# A nanobody against Haloarcula marismortui citE1

The target is L-malyl-CoA/beta-methylmalyl-CoA lyase (citE1) from Haloarcula marismortui.

Target sequence: MTRLCRTFQTAPAAIPNDNSAKFLVSGLTSKGFQAPDWLVPDIEDGTAPSMKDEAVDNIIEHIPDHADDFAGDILPRVEWAYDDANARERGIEQVTRLAEAVGEELDGFVFPKVGRLDDVRDAAGVIADAERDAGLPEGTLEMAIILETAPGRSDLREICQYATDSRLSGLVFGPVDYTAELGGRTLDGERPRWDGLLEALSNETSAADIVAIGGPFDQLFHERAGVTYYNAEGYADQVAYEATIGIDGSWSLHPKQTEQANRIHMPTVEEMERDLHKIESFNEAKREGTGAVVVDGQMVDEATYKNFANTVKTVRAIDETHPAQTEAYYDDDLLARARDVELIFG

Starting nanobody, numbered sequentially along the chain: QVQLVESGGGMVQPGGSLRLSCAASGFTFSSYEMSWVRRAPGKGPEWVSTISSSGGSTSYADSVKGRFTISRDNAKNTLYLQMNSLKPEDTALYYCARGFTIYYRGTLYYGMDVWGQGTQVTVSS

Here is the predicted structure of the unmutated complex.
Amino acid sequence: MTRLCRTFQTAPAAIPNDNSAKFLVSGLTSKGFQAPDWLVPDIEDGTAPSMKDEAVDNIIEHIPDHADDFAGDILPRVEWAYDDANARERGIEQVTRLAEAVGEELDGFVFPKVGRLDDVRDAAGVIADAERDAGLPEGTLEMAIILETAPGRSDLREICQYATDSRLSGLVFGPVDYTAELGGRTLDGERPRWDGLLEALSNETSAADIVAIGGPFDQLFHERAGVTYYNAEGYADQVAYEATIGIDGSWSLHPKQTEQANRIHMPTVEEMERDLHKIESFNEAKREGTGAVVVDGQMVDEATYKNFANTVKTVRAIDETHPAQTEAYYDDDLLARARDVELIFG
Amino acid sequence: QVQLVESGGGMVQPGGSLRLSCAASGFTFSSYEMSWVRRAPGKGPEWVSTISSSGGSTSYADSVKGRFTISRDNAKNTLYLQMNSLKPEDTALYYCARGFTIYYRGTLYYGMDVWGQGTQVTVSS
């Protein structure tokens, strides 16, 4: 079962501003293609150390006001680190407070800087204890983790296998902390690419039927002659690459990035028309008892049909959560065909 | 869709004045910082001025301080640039630009994401 997560948007839960919840509320109220599939109120690296308690207070205050109107999922990122007992203690308190106060409105938690499988099991135990203490049904709250430590990378396969019968539903790549832990560095103009890690992440999460999410894009702006302007193409290129290697979603730092990633992860109008035509032609041939089917010079069999069906399944998942997005992206006729076509093979 | 349309450019003699306007549509104008940027012949873009979303804070490039005034009317979704004491060096294509911010790992980053077509200002004898 494929979980929808085209976008993983972190939003600082508190900033040094008269309106400290500004970005949290902006994320909760974004519309159209700026609405993320996963909103991540960020207590961890997105919030200054002196403001962690205020971040938790802001989540408790604002989530109930907006959760019913928010179509996606809400998973706060709490403090954690496999090698820092104080960070783990603060994370336990944050999960406990949030589950008690707003656990019915949350979908889960994101744990950063996880270590080996035993550390991942410990984090899952924190959620389980918080559910019990808050009176929530077991398994109400999901878990996602950020793969950004050497021990975590070493246990990638074991962690994904653990996900098969646990609350772990997604893995997110954290390139900044990962590079730092390995002693990697950016030489002038040359950043680490980590393509091999991303391919392994895509492979192991696919084997476990859970979500893989790419890391943030931090080359946010170009500067030329005192003018600073948004690097739209740089982000789009990273998201497109992630999509081509089977990464399910992209990290977003702002609703502008969310809009780009949501659109790039949509099947294109051309892909939809092509794949629907092949499905419809195959279905018609099967009703008429025709043996072999050739559509536009291609033999369509069960295996190739399933590729075309994946396009329709993806659109249906987006349409169920965000009908305003699919209705804006596809014309009415094309969308109606995607909604209605029978998927004989799945 | 998001649009910025500049107007008010033209030819003027040195020492003269012009007032540029930028009509904004397709977004909540009052929520965004706005800027003027110019491009002289054969040169790259040059930042001219920025105004906060409320209009309460303004900033200017040193080359235009005291001569140019940026303003906005949020009720009319319009940005203005009053240009006085114009010099030949002010000859450029003037663009209206929308700003926005990203807060990431403790840093607030500012940039511009939408541009108009520009309006030509030519200062010559």

All structures here are computed models of the complex, and every binding outcome is a prediction drawn from them, not a measurement.

## CDR3 and the target surface around L220, F221 and H254

Round 1 makes three replacements in the binder's CDR3: T101E, I102T and Y109R. The call is that predicted binding goes down, so the starting design stays.

E101 keeps the backbone hydrogen bond to target H254 and adds a salt bridge to target K22. However, T102 no longer reaches target L253, and R109 holds target F221 while letting go of L220. The lost nonpolar contact may outweigh the new charge pair, though this round cannot separate the three changes.

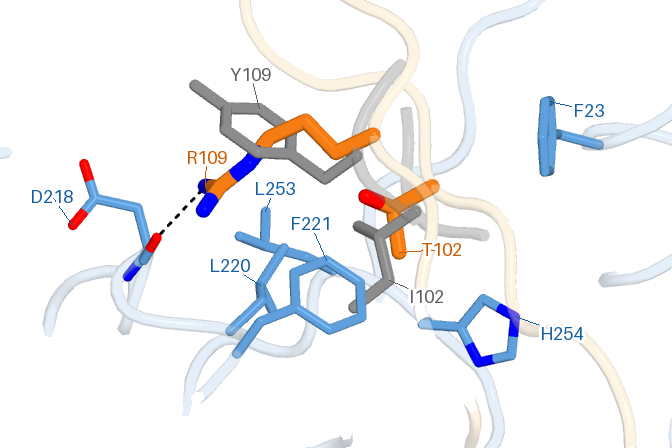
I102T and Y109R beside target L220, F221, L253 and H254, with old side chains in gray, new ones in orange and target residues in blue. Each close-up shows one of several predicted models, with close polar atoms joined by dashes; only those that persist from model to model count as bonds in the text.

Round 2 tries F100I and Y110F, and modelled binding holds about steady against the starting design. Neither is kept.

Isoleucine at 100 covers the same target residues as the phenylalanine, F221, Y230 and H254, and also reaches K256, which suggests that an aliphatic side chain can stand in for the ring. Binder position 110 only grazes target F221 and T228, with or without its hydroxyl. Changes elsewhere go both ways: binder Y32 gains a hydrogen bond to target Q34, for instance, while binder Y103 slips off target P16 and F23.

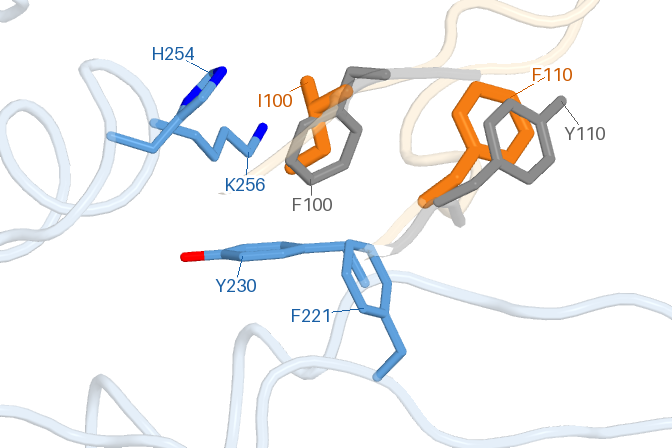
F100I and Y110F with target F221, Y230, H254 and K256.

Round 3 applies T101E, I102V and Y109R, a set predicted to be roughly neutral for binding. The starting design remains the best so far.

As in round 1, E101 pairs with target K22, R109 gives up target L220, and residue 102 keeps target L220 and H254 but loses L253. The two variants differ only in having valine or threonine at 102. These have nearly the same shape, so the likely distinction is the cost of placing threonine's hydroxyl against a leucine.

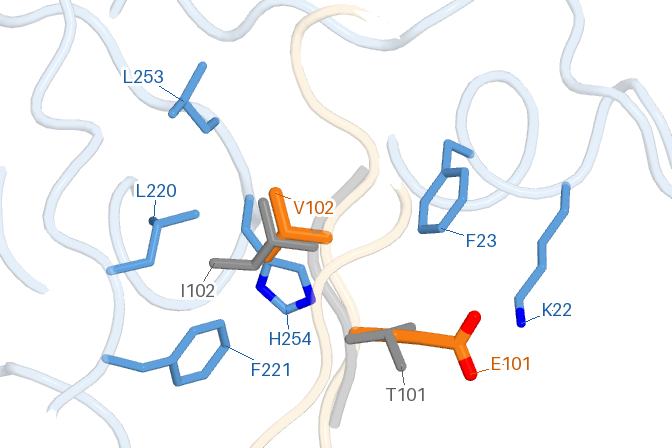
I102V and T101E near target K22, F23, L220, L253 and H254.

Round 4 builds in F100S, T101I and Y103I, and the target is expected to find this an essentially unchanged partner. The set is not carried forward.

S100 exchanges the ring's packing for a hydrogen bond to target H254. I101 loses the backbone bond to that histidine and leans on target F23, while I103 retains target P12 and F23 but leaves I15 and P16. At target K256, both the salt bridge from binder D113 and the unfavorable approach of binder R98 disappear. Gains and losses may be cancelling, so we cannot call any one replacement harmless.

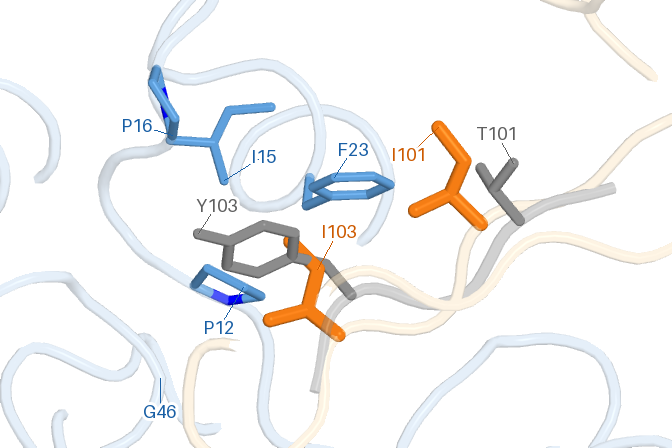
Y103I and T101I against target P12, I15, P16, F23 and G46.

Round 5 combines S53Y in CDR2 with I102V and Y109R. With these included, the binder is predicted to slightly outbind the starting design, and it becomes the best design so far.

S53 has no lasting contact, whereas Y53 just brushes target K22. V102 and R109 again shed target L253 and L220, respectively, and binder R105 loses its salt bridge to target D177. These contacts do not explain a gain. Relative to round 3, this design both adds Y53 and retains T101, so either could matter.

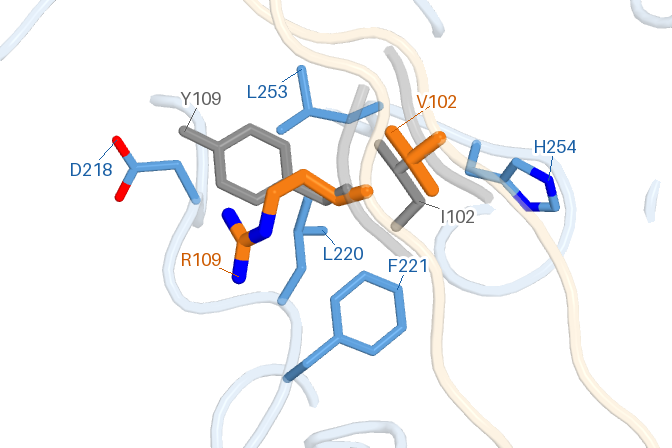
I102V and Y109R beside target D218, L220, F221, L253 and H254.

## The end of CDR3 and the target strand at T228

Round 6 brings Y53S, L108Y and G111A. The predicted change in binding is a large decrease, and the round 5 design stands.

Returning to serine at 53 removes only a glancing contact with target K22. Y108 reaches target I15 and F23, where leucine has no stable contact, and A111 presses on target F221 and T228, which glycine merely skims. More contact is evidently not enough. Binder G111 directly precedes M112, whose backbone pairs with the target strand, so even a methyl group might crowd this junction or restrict its conformation. That remains an inference, since three positions change together.

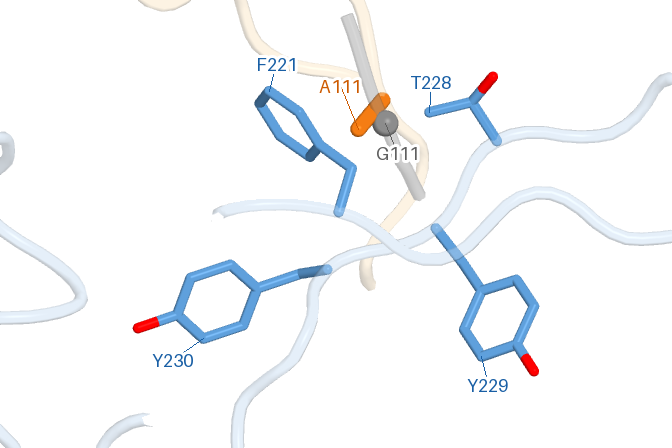
G111A next to target F221, T228, Y229 and Y230.

Round 7 tests Y104E, G111Y and M112L. Here the prediction is that binding is sharply down, and all three are discarded.

In the best design so far, Y104 lies against target D218 and L253, G111 sits lightly by target F221 and T228, and M112 touches target V227 while making backbone hydrogen bonds to T228 and Y230. The variant cannot be placed reliably on the target, so its contacts are unknown. Glutamate could be repelled by target D218, and tyrosine may not fit where glycine sits, which would agree with round 6.

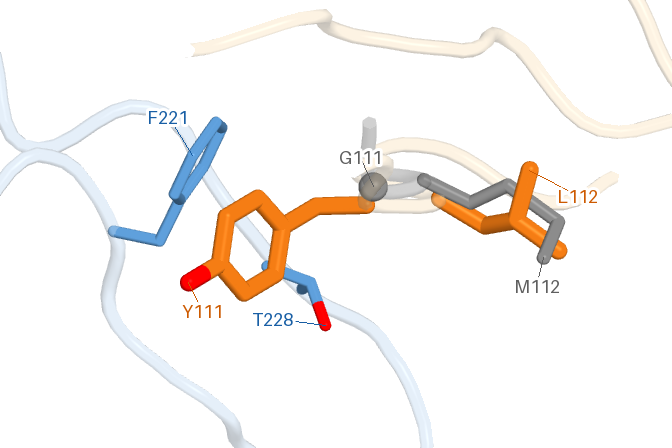
M112L and G111Y near target F221 and T228, with the old binder laid onto the new pose.

## The target's N-terminal patch and F221

Round 8 tries T50Y, Y53E, T107K, L108Y and R109L, and binding rises in the model. All five pass into the new best design so far.

E53 turns a light touch on target K22 into a salt bridge. Y108, unlike the leucine it replaces, rests on target I15 and P16 and hydrogen bonds to the P16 backbone. L109 keeps the contact with target F221, now with a wholly nonpolar side chain suited to an aromatic face. Positions 50 and 107 make no persistent contact before or after. Hydrogen bonds also appear from binder Y32 to target Q34 and, through backbone, between binder Y110 and target T228. No single replacement can take the credit, but Y108 is clearly acceptable here, which adds to the suspicion of A111 in round 6.

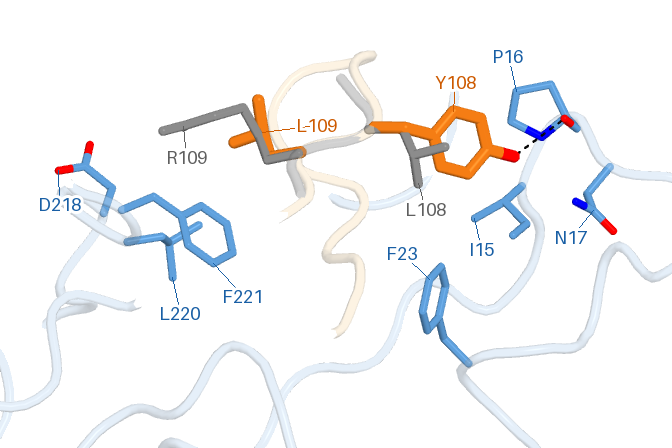
L108Y and R109L among target I15, P16, F23, L220 and F221.

Round 9 applies T101Y, K107T and L109R, which together are predicted to be detrimental to binding. The round 8 design is retained.

T101 by now only skims target F23 and H254, whereas Y101 lies on F23 and hydrogen bonds to target K22. R109 adds contact with target L220 and a hydrogen bond to the backbone of target D218, and residue 107 stays uninvolved. Binder Y32 loses its bond to target Q34, but otherwise the interface looks richer, so the contacts give little account of the decline.

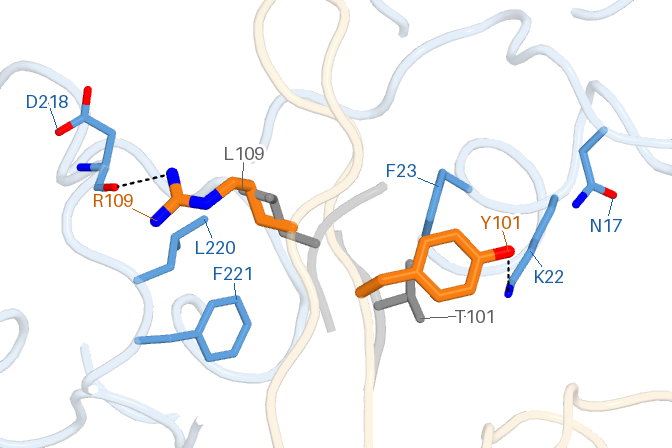
L109R and T101Y with target K22, F23, D218, L220 and F221.

Round 10 introduces Y103S alone, and the target is expected to find the binder a looser partner. The tyrosine stays.

Its ring spans target P12, I15, P16 and F23, while serine keeps only P12 and F23. Binder Y108 also loses target I15 and its hydrogen bond to P16, and gains elsewhere, such as binder V102 reaching target L253, do not compensate. The large ring probably both covers this hydrophobic patch and helps seat Y108.

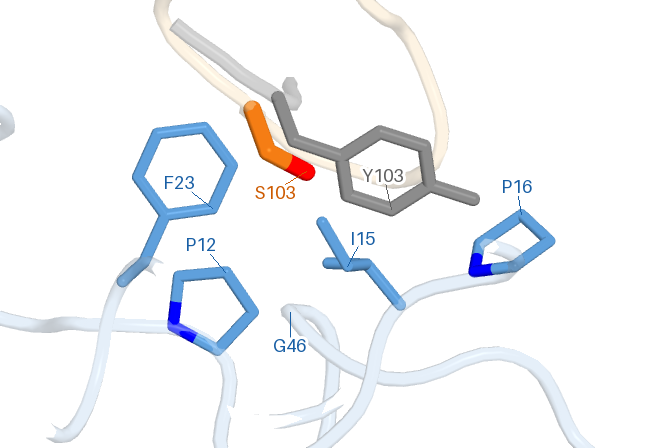
Y103S facing target P12, I15, P16, F23 and G46.

Round 11 carries V102W, K107T and L109R. With this set, the binder is predicted to fall far short of the best design so far, and nothing is kept.

W102 holds target L220 but trades H254 for F221. Residue 109, now arginine, loses target F221 and finds no stable substitute, and binder Y32 and Y108 lose their hydrogen bonds to the target. Round 9 shares the replacements at 107 and 109 and suffers less, which points toward the tryptophan. Its indole may be too large for a site that accepts valine or isoleucine, displacing nearby parts of the loop.

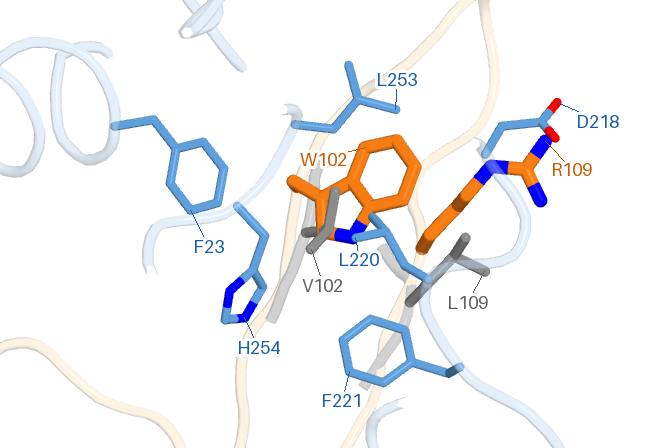
V102W and L109R beside target L220, F221, L253 and H254.

## CDR1 and the rim at target K22 and K256

Round 12 pairs Y32W in CDR1 with P88S in the framework. The computed change in binding is a slight increase, making this the best design so far.

Residue 32 gives up its hydrogen bond to target Q34 and settles against target K256, where an indole offers a broad face to the long lysine side chain. Residue 88 does not engage the target as either proline or serine. W32 is therefore the more plausible contributor, although it is not tested alone.

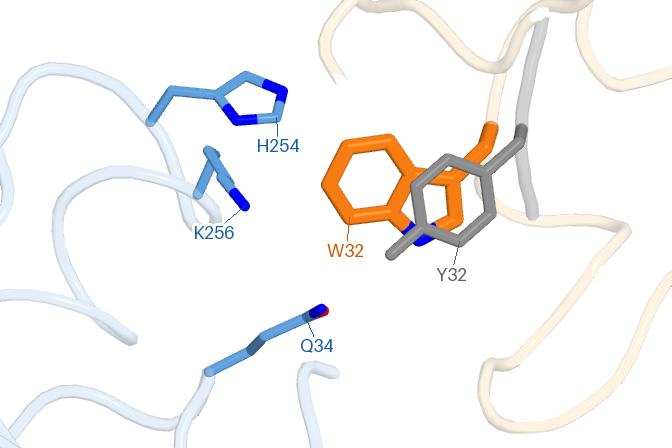
Y32W with target Q34, H254 and K256.

Round 13 makes T101Y by itself. The call is that predicted binding is down, so threonine is kept.

Where threonine has only marginal contacts, tyrosine hydrogen bonds to target K22 and lies against both K22 and F23. New salt bridges link binder E33 to target K22 and binder R105 to target D45, while binder W32 comes off target K256. This time the penalty belongs to T101Y, though its cause is unclear. Glutamate and isoleucine both appear here in neutral combinations, so perhaps the bulkier ring disturbs how the neighbouring loops sit.

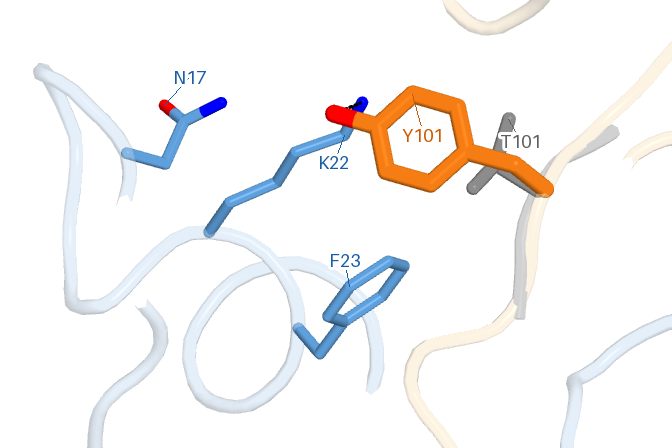
T101Y near target N17, K22 and F23.

Round 14 tries E33Q and K107T, and binding holds roughly steady in the model. The round 12 design stays.

E33 has no consistent contact, Q33 only brushes target K22, and residue 107 remains unengaged. Binder R105 gains a salt bridge to target D45 as binder W32 leaves target K256. The charges at 33 and 107 seem to matter little, unless their effects offset each other.

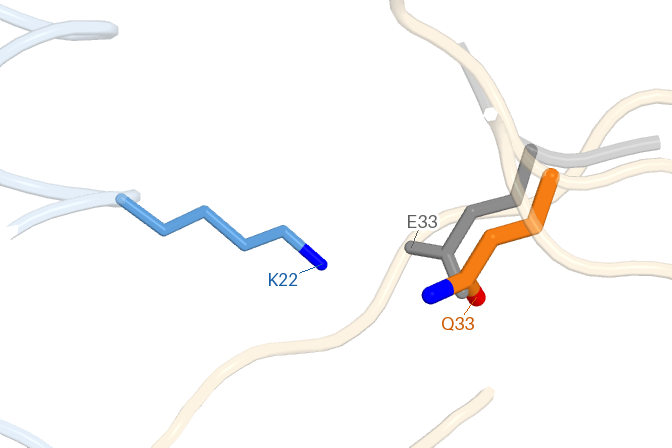
E33Q beside target K22.

## The whole interface

The best design overall comes from round 12 and is predicted to bind far better than the start, with a confidently modelled interface. Relative to the starting nanobody it carries Y32W, T50Y, S53E, P88S, I102V, T107K, L108Y and Y109L.

Final sequence: QVQLVESGGGMVQPGGSLRLSCAASGFTFSSWEMSWVRRAPGKGPEWVSYISESGGSTSYADSVKGRFTISRDNAKNTLYLQMNSLKSEDTALYYCARGFTVYYRGKYLYGMDVWGQGTQVTVSS

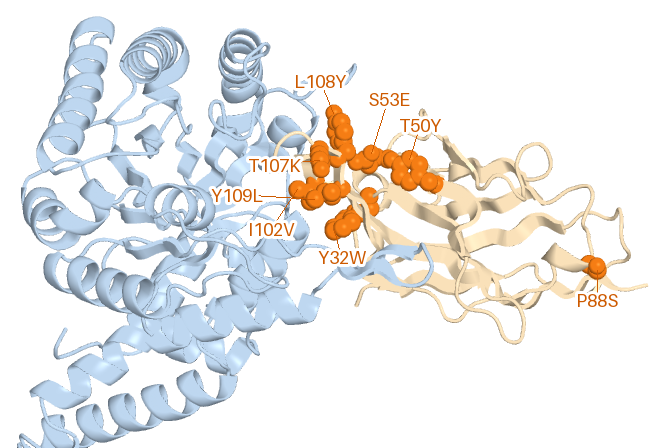
The whole final complex, with the target in pale blue, the binder in pale orange and the side chains that differ from the start as orange spheres.

The predictions favor a CDR3 that covers the target's hydrophobic patches with side chains of the appropriate size. Around target L220, F221, Y230 and H254, that means phenylalanine or isoleucine at binder 100, valine or isoleucine at 102 and, in the best combination, leucine at 109. Around target P12, I15, P16 and F23, it means a large ring at binder 103, joined by a tyrosine at 108 that can bond to the target backbone. Binder 110 and 112 secure the target strand through backbone hydrogen bonds, with glycine favored between them, while framework P45 and W115 cover target V227.

At the rim, the favored design matches charges: binder E53 with target K22, binder R105 with target D218, and binder D113 with target K256. Binder Y104 also hydrogen bonds to that aspartate, and W32 rests on target K256. The replacements at 50, 88 and 107 may simply be passengers.

The predictions argue most directly against tyrosine at 101 and serine at 103, and they prefer valine to threonine at 102. On evidence from combined replacements, they also warn against tryptophan at 102, a side chain at 111 and possibly an acid at 104. Throughout, they favor a well-fitting loop over one that merely adds contacts.